The target is a DUF4214 domain-containing protein from Paenibacillus.

Target sequence: MNIAAKLHKIVLLEDREFISELYRSILDREVDEEGMKHHLRELGKGTPKHGIVIATLQADEALRLYAHSSLSGKAENGGSKVSGALRRIFDMKHEPFVHSLYRDLLCREPDQPAYAGYVDSLNRGKSKFSVFARFVSSSEFESLLALDKYAFARRALDQLILSFYK

Starting minibinder sequence: SSKRKKRIKKKIKKFLNFLERLEEMEDFDPEDFAMTYEDFQKLKGGVAEVLANGDNLEEVLDKIENYLEFFGIDDVDDLEDYLKQ

The predicted pose of the binder on its target:
């Protein structure tokens, strides 16, 4: 599932709707009054929406939700498509985990040396969340979320056309 | 396996039908879909070839749906509703 595209869609929403969907999509809950006020202030100071998405993906609450397997009641209620996809990714073995980060966050196939490096670091004990955080804090991911709708659609079209020649 | 492959082919065929219906529209502009007319022809030809002879159907369907996401279309099954707008 294309997580980057779904997050980009959220970035295009009006401020209050953006913040509501941010919490629902990533944190599997409604935003509270304090959170709404906090993020509205950030937006009012010029913080870009994609920056707030990236920070939220790295927050302690996100860590608790994705990096720690739990018997939380969230499984009973189902999650958003984004949070569901992230939970599935974090449940994967190391190789498919890294592969999914490239495909679902960076929208491309991995470069083999970088892929092998991340898999090796996980095998040596680096946490999945630490690797995930590196992907979401990367300039490549930030640049994808900052693209206008046309530019992002163009990238997706190029990948589709390339798939015909495999 | 066989049922899954048939279901995927059906979805890919819906996308091909969508492209063909777009081409029939008098006011069709490929730029509305972030493509040139050349890209549109490659897309039609490539999808048709994959349906006939391809063995990467899952990857192609994945990339079709990734592309459609940018136009507010979450699922290939929703394409007919999009054309009514």
């Amino acid at each position: 599932m294309n997580i980057a595209a779904k997050l980009h869609k959220i970035v295009l929403l009006e401020d209050r709707e953006f913040i509501s969907e941010l919490y629902r999509s990533i944190l599997d809950r409604e935003v509270d009054e304090e959170g709404m006020k906090h993020h509205l202030r950030e937006l009012g100071k010029g913080t870009p929406k994609h920056g707030i998405v990236i920070a939220t993906l790295q927050a302690d609450e996100a860590l608790r939700l994705y990096a720690h397997s739990s018997l939380s009641g969230k499984a009973e209620n189902g999650g958003s498509k984004v949070s569901g996809a992230l939970r599935r990714i974090f449940d994967m073995k190391h190789e498919p985990f890294v592969h999914s980060l490239y495909r679902d966050l960076l929208c491309r196939e991995p470069d083999q040396p970088a892929y092998a490096g991340y898999v090796d670091s996980l095998n040596r004990g680096k946490s999945k969340f630490s690797v995930f955080a590196r992907f979401v804090s990367s300039s490549e991911f930030e640049s994808l979320l900052a693209l206008d709708k046309y530019a992002f659609a163009r990238r997706a079209l190029d990948q589709l056309i390339l798939s015909f020649y495999k | 396996s066989s049922k899954r492959k048939k279901r995927i082919k059906k979805k890919i065929k819906k996308f091909l039908n969508f492209l063909e219906r777009l081409e029939e529209m008098e006011d069709f502009d490929p730029e509305d879909f972030a493509m040139t007319y050349e890209d549109f022809q490659k897309l039609k030809g490539g999808v048709a070839e994959v349906l006939a002879n391809g063995d990467n159907l899952e990857e192609v369907l994945d990339k079709i749906e990734n592309y459609l996401e940018f136009f507010g279309i979450d699922d290939v099954d929703d394409l007919e509703d999009y054309l009514k707008q």

All structures and effects described here are computed predictions, with no experimental confirmation.

## Variant 1

The binder mutations D55K, D62E and E69A leave predicted affinity essentially unchanged. On helix 3, Ala69 gives up a salt bridge to target Lys6 and touches Met1 instead. Glu62 sits near the like-charged target Asp104, and loop position 55 makes no lasting contact. The starting design remains the current lead.

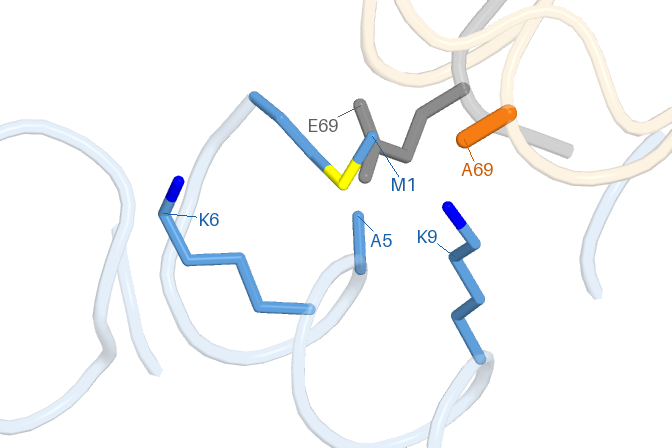
E69A beside target Met1 and Lys6, with the old side chain gray, the new one orange and target residues blue. Dashes in these pictures mark polar contacts in a single prediction; only those that persist from model to model count as bonds in the text.

## Variant 2

G46R, D62E and F70A are predicted to strengthen binding. On helix 2, where glycine only grazes target Phe164, Arg46 lies against Phe164 and Tyr165 and hydrogen-bonds to the latter. Glu62 pairs with target Arg103, while Ala70 keeps target Phe152 and Ala153 but loses the ring's wider reach. The added contacts may outweigh that loss. This becomes the current lead.

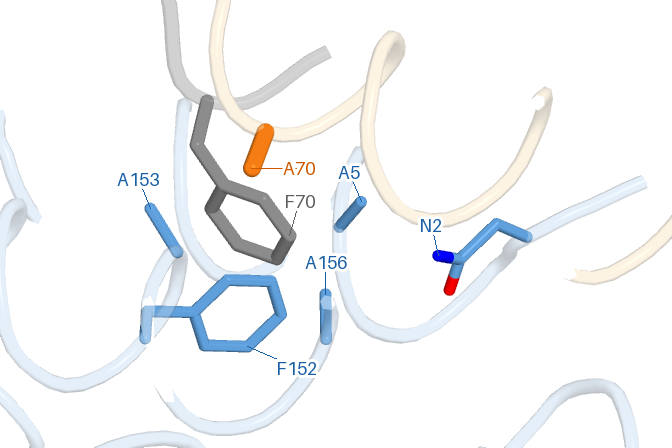
F70A near target Ala5, Phe152, Ala153 and Ala156.

## Variant 3

With E59W and K63Q, predicted affinity decreases sharply. Trp59 meets target Arg103 and Gln159, Gln63 loses lysine's salt bridge to target Glu109, and the binder shifts. Accommodating a bulky indole on helix 3 may disturb the fit.

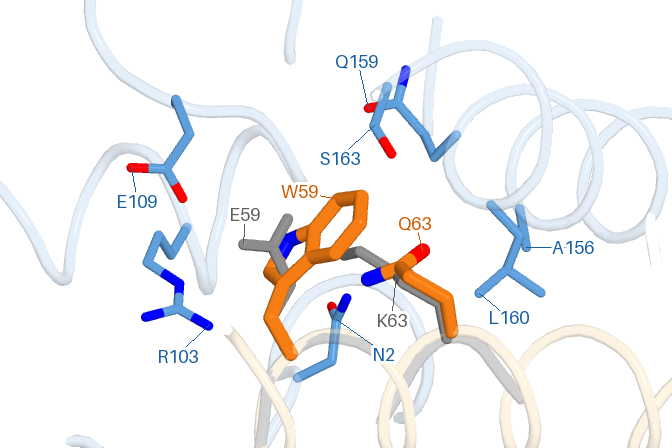
E59W and K63Q near target Arg103, Glu109 and Gln159, with the old binder overlaid on the new pose.

## Variant 4

A34Q, D39K and E59I are strongly disfavored by the calculation. Target Arg154 loses both its salbridge partner, binder Asp39, and its backbone hydrogen bond with binder position 34. Lys39 pairs with target Asp158 instead, apparently a poor substitute, and Ile59 hardly reaches the target.

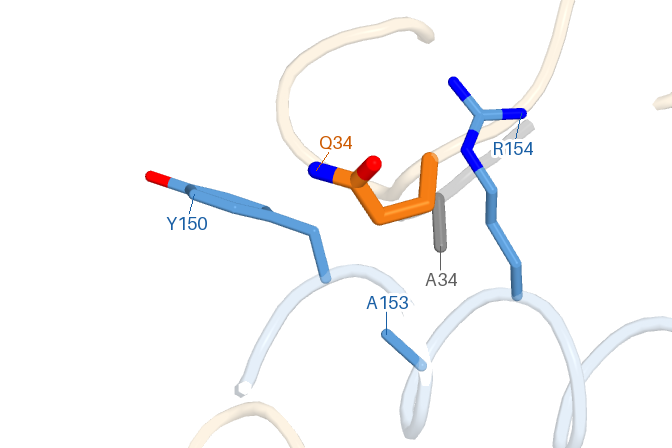
A34Q beside target Tyr150, Ala153 and Arg154.

## Variant 5

The R46K and I64D variant greatly underperforms in silico and cannot be placed reliably on the target. In the current lead, Ile64 rests against target Leu160. A charge at this hydrophobic contact is probably costly, though losing binder Arg46 may also matter.

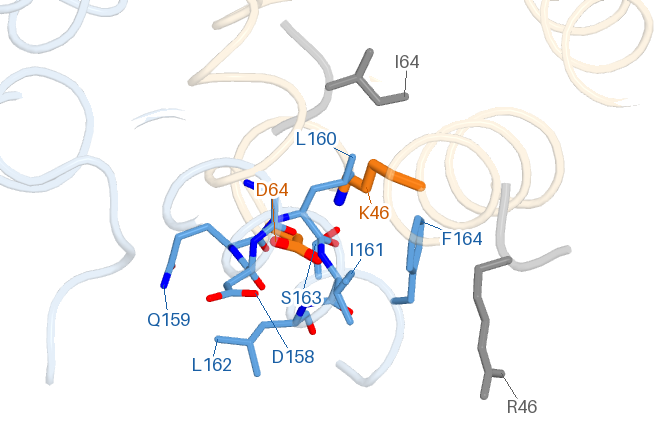
R46K and I64D overlaid on the earlier pose, near target Leu160 and Phe164.

## Variant 6

F15L and V47T are predicted to weaken binding. On helix 1, Leu15 loses phenylalanine's contact with target Leu160, while Thr47 only brushes target Phe164. A smaller side chain and a more polar one likely cover this hydrophobic patch less well.

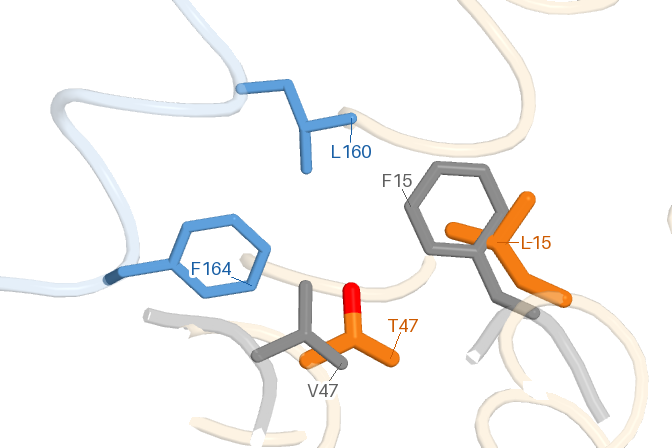
V47T and F15L with target Leu160 and Phe164.

## Variant 7

After I64W and F71E, predicted affinity falls steeply, and no dependable binding mode emerges. The original residues touch target Leu160 and Ala153, respectively. Tryptophan may crowd the first site, while glutamate would bring charge to the nonpolar second.

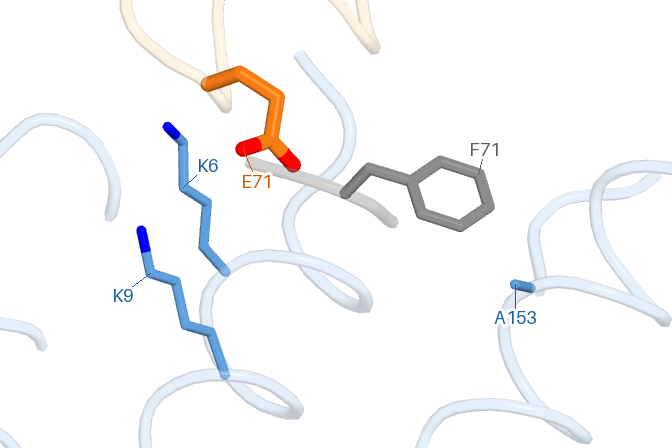
F71E overlaid on the earlier pose, near target Lys6, Lys9 and Ala153.

## Variant 8

Y67M and D74W fare far worse in the calculation, leaving the binder's position uncertain. In the current lead, Tyr67 lies against target Ala156 and Leu157, and Asp74 pairs with target Lys6 and Lys81. Losing either the ring or the charge could be responsible.

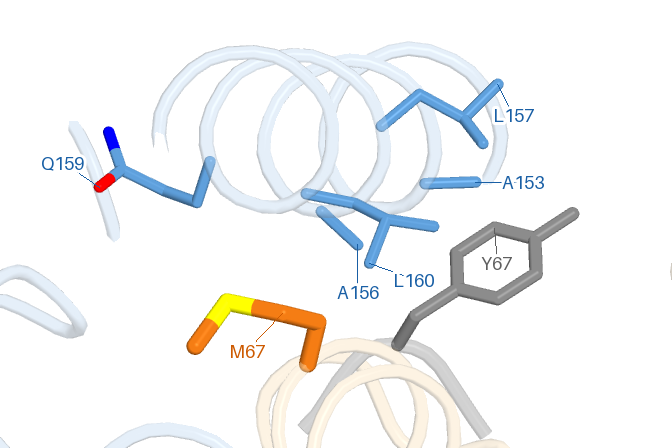
Y67M near target Ala156, Leu157 and Leu160.

## Variant 9

Together, E31I, V60P and A70L underperform in silico. Ile31 cannot keep the hydrogen bond to target Tyr150, while Leu70 gains contact with target Ala5. Pro60 still touches target Phe164, but proline lacks a backbone amide hydrogen and may destabilize helix 3.

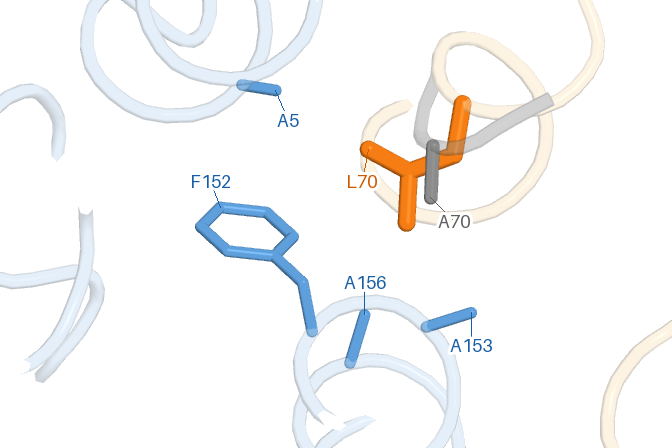
A70L beside target Ala5, Phe152 and Ala153.

## Variant 10

K63R, A70L and K84E are predicted to weaken binding substantially. Arg63 keeps the salt bridge to target Glu109 but approaches Arg103, which may repel it. Leu70 again reaches target Ala5, and Glu84 lies outside the interface. The contacts do not fully explain so large a drop.

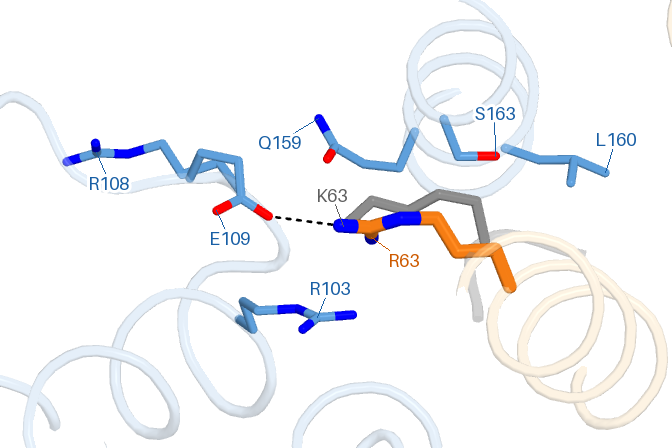
K63R among target Arg103, Glu109 and Gln159.

## Variant 11

With D39E and E69A, predicted affinity increases. The longer Glu39 preserves the salt bridge to target Arg154. Ala69 touches target Met1 and Lys9, and binder Glu65 and Asn66 gain hydrogen bonds to the backbone of target Met1 and Asn2. A small residue may let helix 3 settle against the target's N-terminus, although E69A also appears in the neutral variant 1, so context probably matters. Both mutations join the current lead.

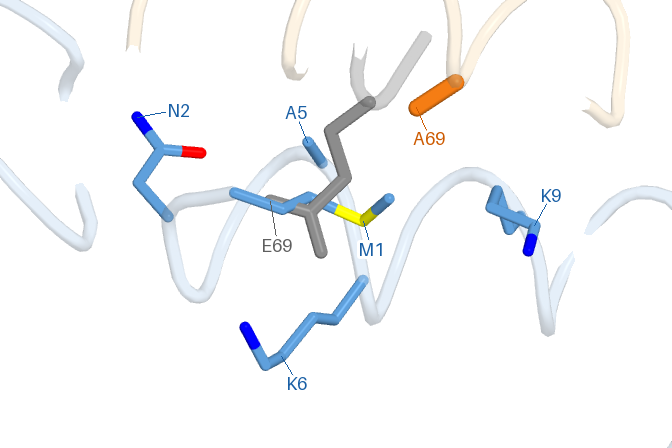
E69A near target Met1, Asn2, Lys6 and Lys9.

## Variant 12

E26P and D55K make no appreciable difference in silico. Neither loop position holds a stable target contact before or after, which likely explains the tolerance. Neither mutation is kept.

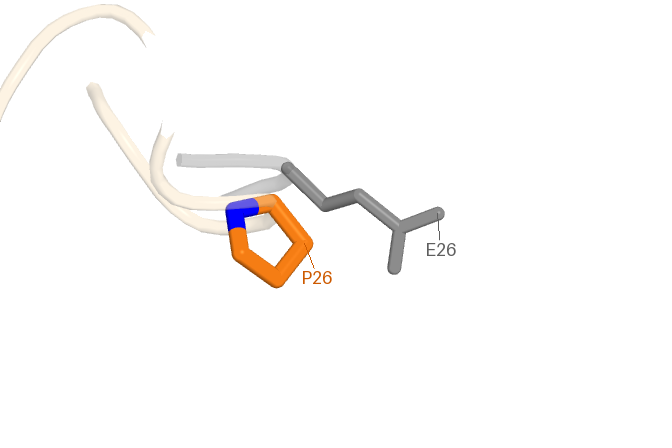
E26P, with no target residue close enough to draw.

## Variant 13

I64A, E65R and A69L lower predicted affinity markedly. Ala64 scarcely reaches target Leu160, and Leu69 meets target Ala5 and Lys6 instead of Met1 and Lys9. The hydrogen bonds from binder positions 65 and 66 to the target's N-terminus disappear. Both parts of the interface plausibly suffer.

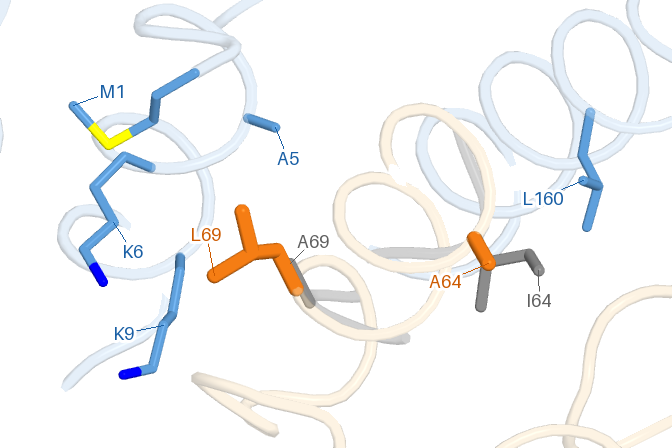
A69L and I64A with target Met1, Ala5, Lys6 and Leu160.

## Variant 14

L43F, I73M and D74E are heavily disfavored by the calculation, which finds no trustworthy arrangement. In the current lead, Leu43 fits against target Leu160 and Phe164, where a rigid ring may be too large. The loop mutations, near target Met1 and Lys9, could also contribute.

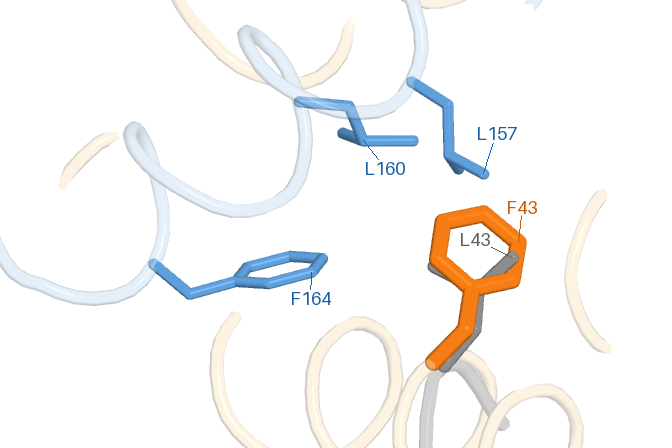
L43F overlaid on the earlier pose, near target Leu157, Leu160 and Phe164.

## Variant 15

The E39Q, Y67I and A70Q variant underperforms by a wide margin in silico, with its placement unresolved. It removes the charge that pairs with target Arg154 and the ring covering target Ala153 and Leu157. It also puts a larger polar group beside that alanine. Any of these could hurt.

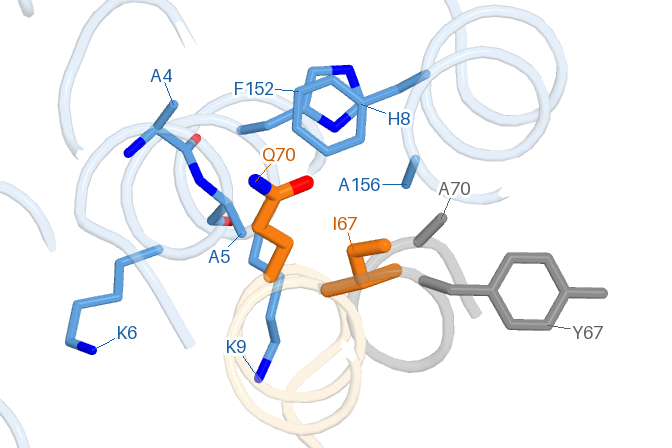
Y67I and A70Q overlaid on the earlier pose, near target Ala5, Phe152 and Ala156.

## Variant 16

R46M, K63L and E65L outperform the current lead in silico. Each swaps a charged side chain for a hydrophobic one with the same target partners: Phe164 and Tyr165 for Met46, Gln159 and Leu160 for Leu63, and Met1 for Leu65. Binder Lys42 takes over the hydrogen bond to target Tyr165. These largely nonpolar surfaces seem to prefer nonpolar neighbors, and all three mutations are carried forward.

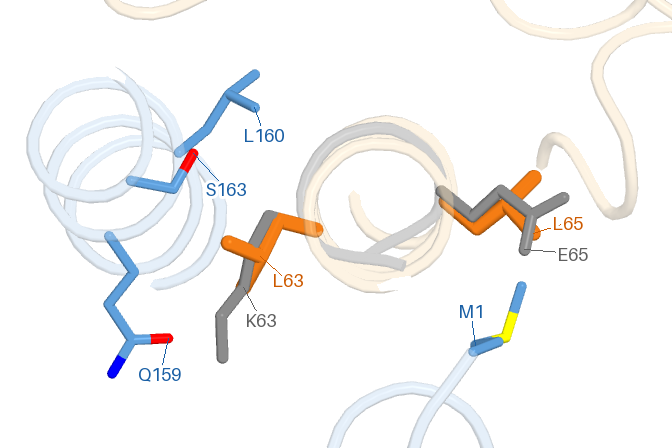
K63L and E65L with target Met1, Gln159 and Leu160.

## Variant 17

K42N, N56P and L63V are predicted to weaken binding greatly. Asn42 has a backbone hydrogen bond with target Tyr165 but no longer lies against it, and Pro56 loses the hydrogen bond to target Ser163. Val63 trades target Gln159 for Leu157 as the binder moves, possibly into a poorer fit.

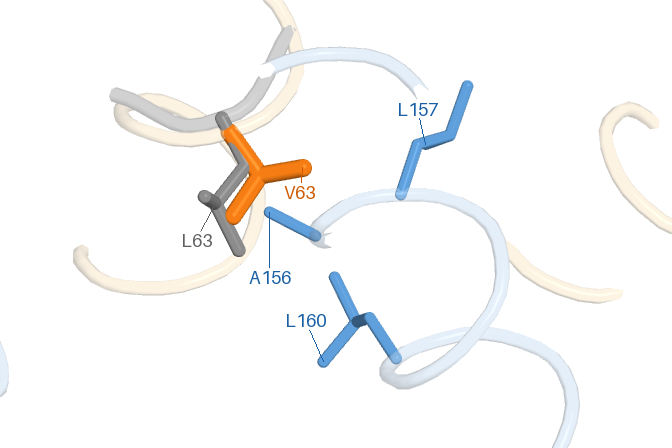
L63V near target Ala156, Leu157 and Leu160, with the old binder overlaid on the new pose.

## Variant 18

With F15Y, E31D and M35N, predicted affinity decreases drastically, and the complex cannot be modelled with confidence. Of the replaced residues, only Met35 makes firm contact, against target Leu157. Polar asparagine is a plausible culprit there, though the other mutations could affect the binder's fold.

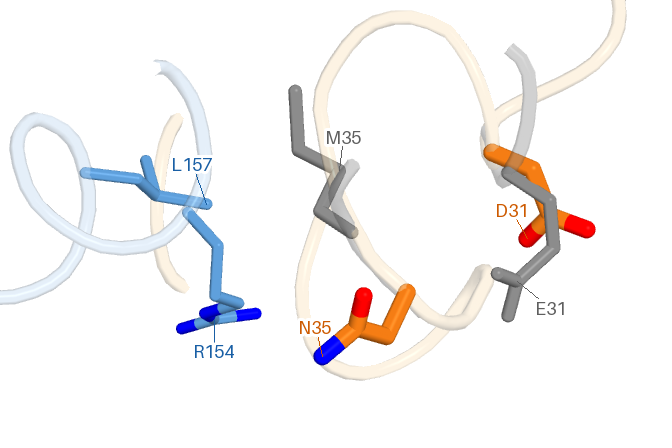
M35N and E31D overlaid on the earlier pose, near target Arg154 and Leu157.

## The resulting design

Variant 16 is the best overall, far outperforming the start in silico with a confidently predicted interface. Relative to the start, it carries D39E, G46M, D62E, K63L, E65L, E69A and F70A.

Final sequence: SSKRKKRIKKKIKKFLNFLERLEEMEDFDPEDFAMTYEEFQKLKGMVAEVLANGDNLEEVLELILNYLAAFGIDDVDDLEDYLKQ

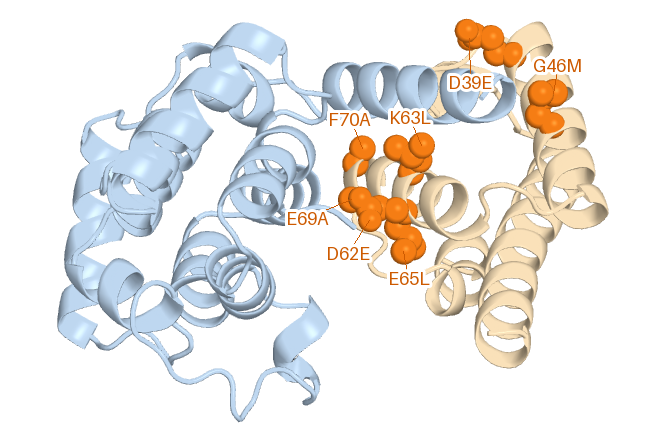
The final complex, with the target pale blue, the binder pale orange and side chains that differ from the start as orange spheres.

## What this target wants

Because the mutations come in groups, preferences at single positions are inferences. The predictions favor hydrophobic coverage of the target's C-terminal helix. Binder Leu43, Met46, Val50 and Val60 surround target Phe164, while binder Leu43, Leu63 and Ile64 meet target Leu160. Binder Met35 and Tyr67 cover target Leu157, and binder Ala70 and Phe71 touch target Ala153. At the target's N-terminus, the favored binder combines a nonpolar Leu65 and a small Ala69 with a hydrogen-bonding Asn66.

Around this core, the predictions favor an acidic binder residue at 39 and the backbone of Ala34 for target Arg154. They also favor keeping binder Lys42, Asn56 and Asp74 as polar partners for target Tyr165, Ser163 and Lys9, respectively.

The calculations argue against charging or resizing binder Ile64, enlarging Leu43 or the alanines at 69 and 70, and removing the ring at 67 or the negative charge at 39. Variants with polar replacements at 35, 47 or 71, or with proline at interface positions 56 or 60, are likewise disfavored.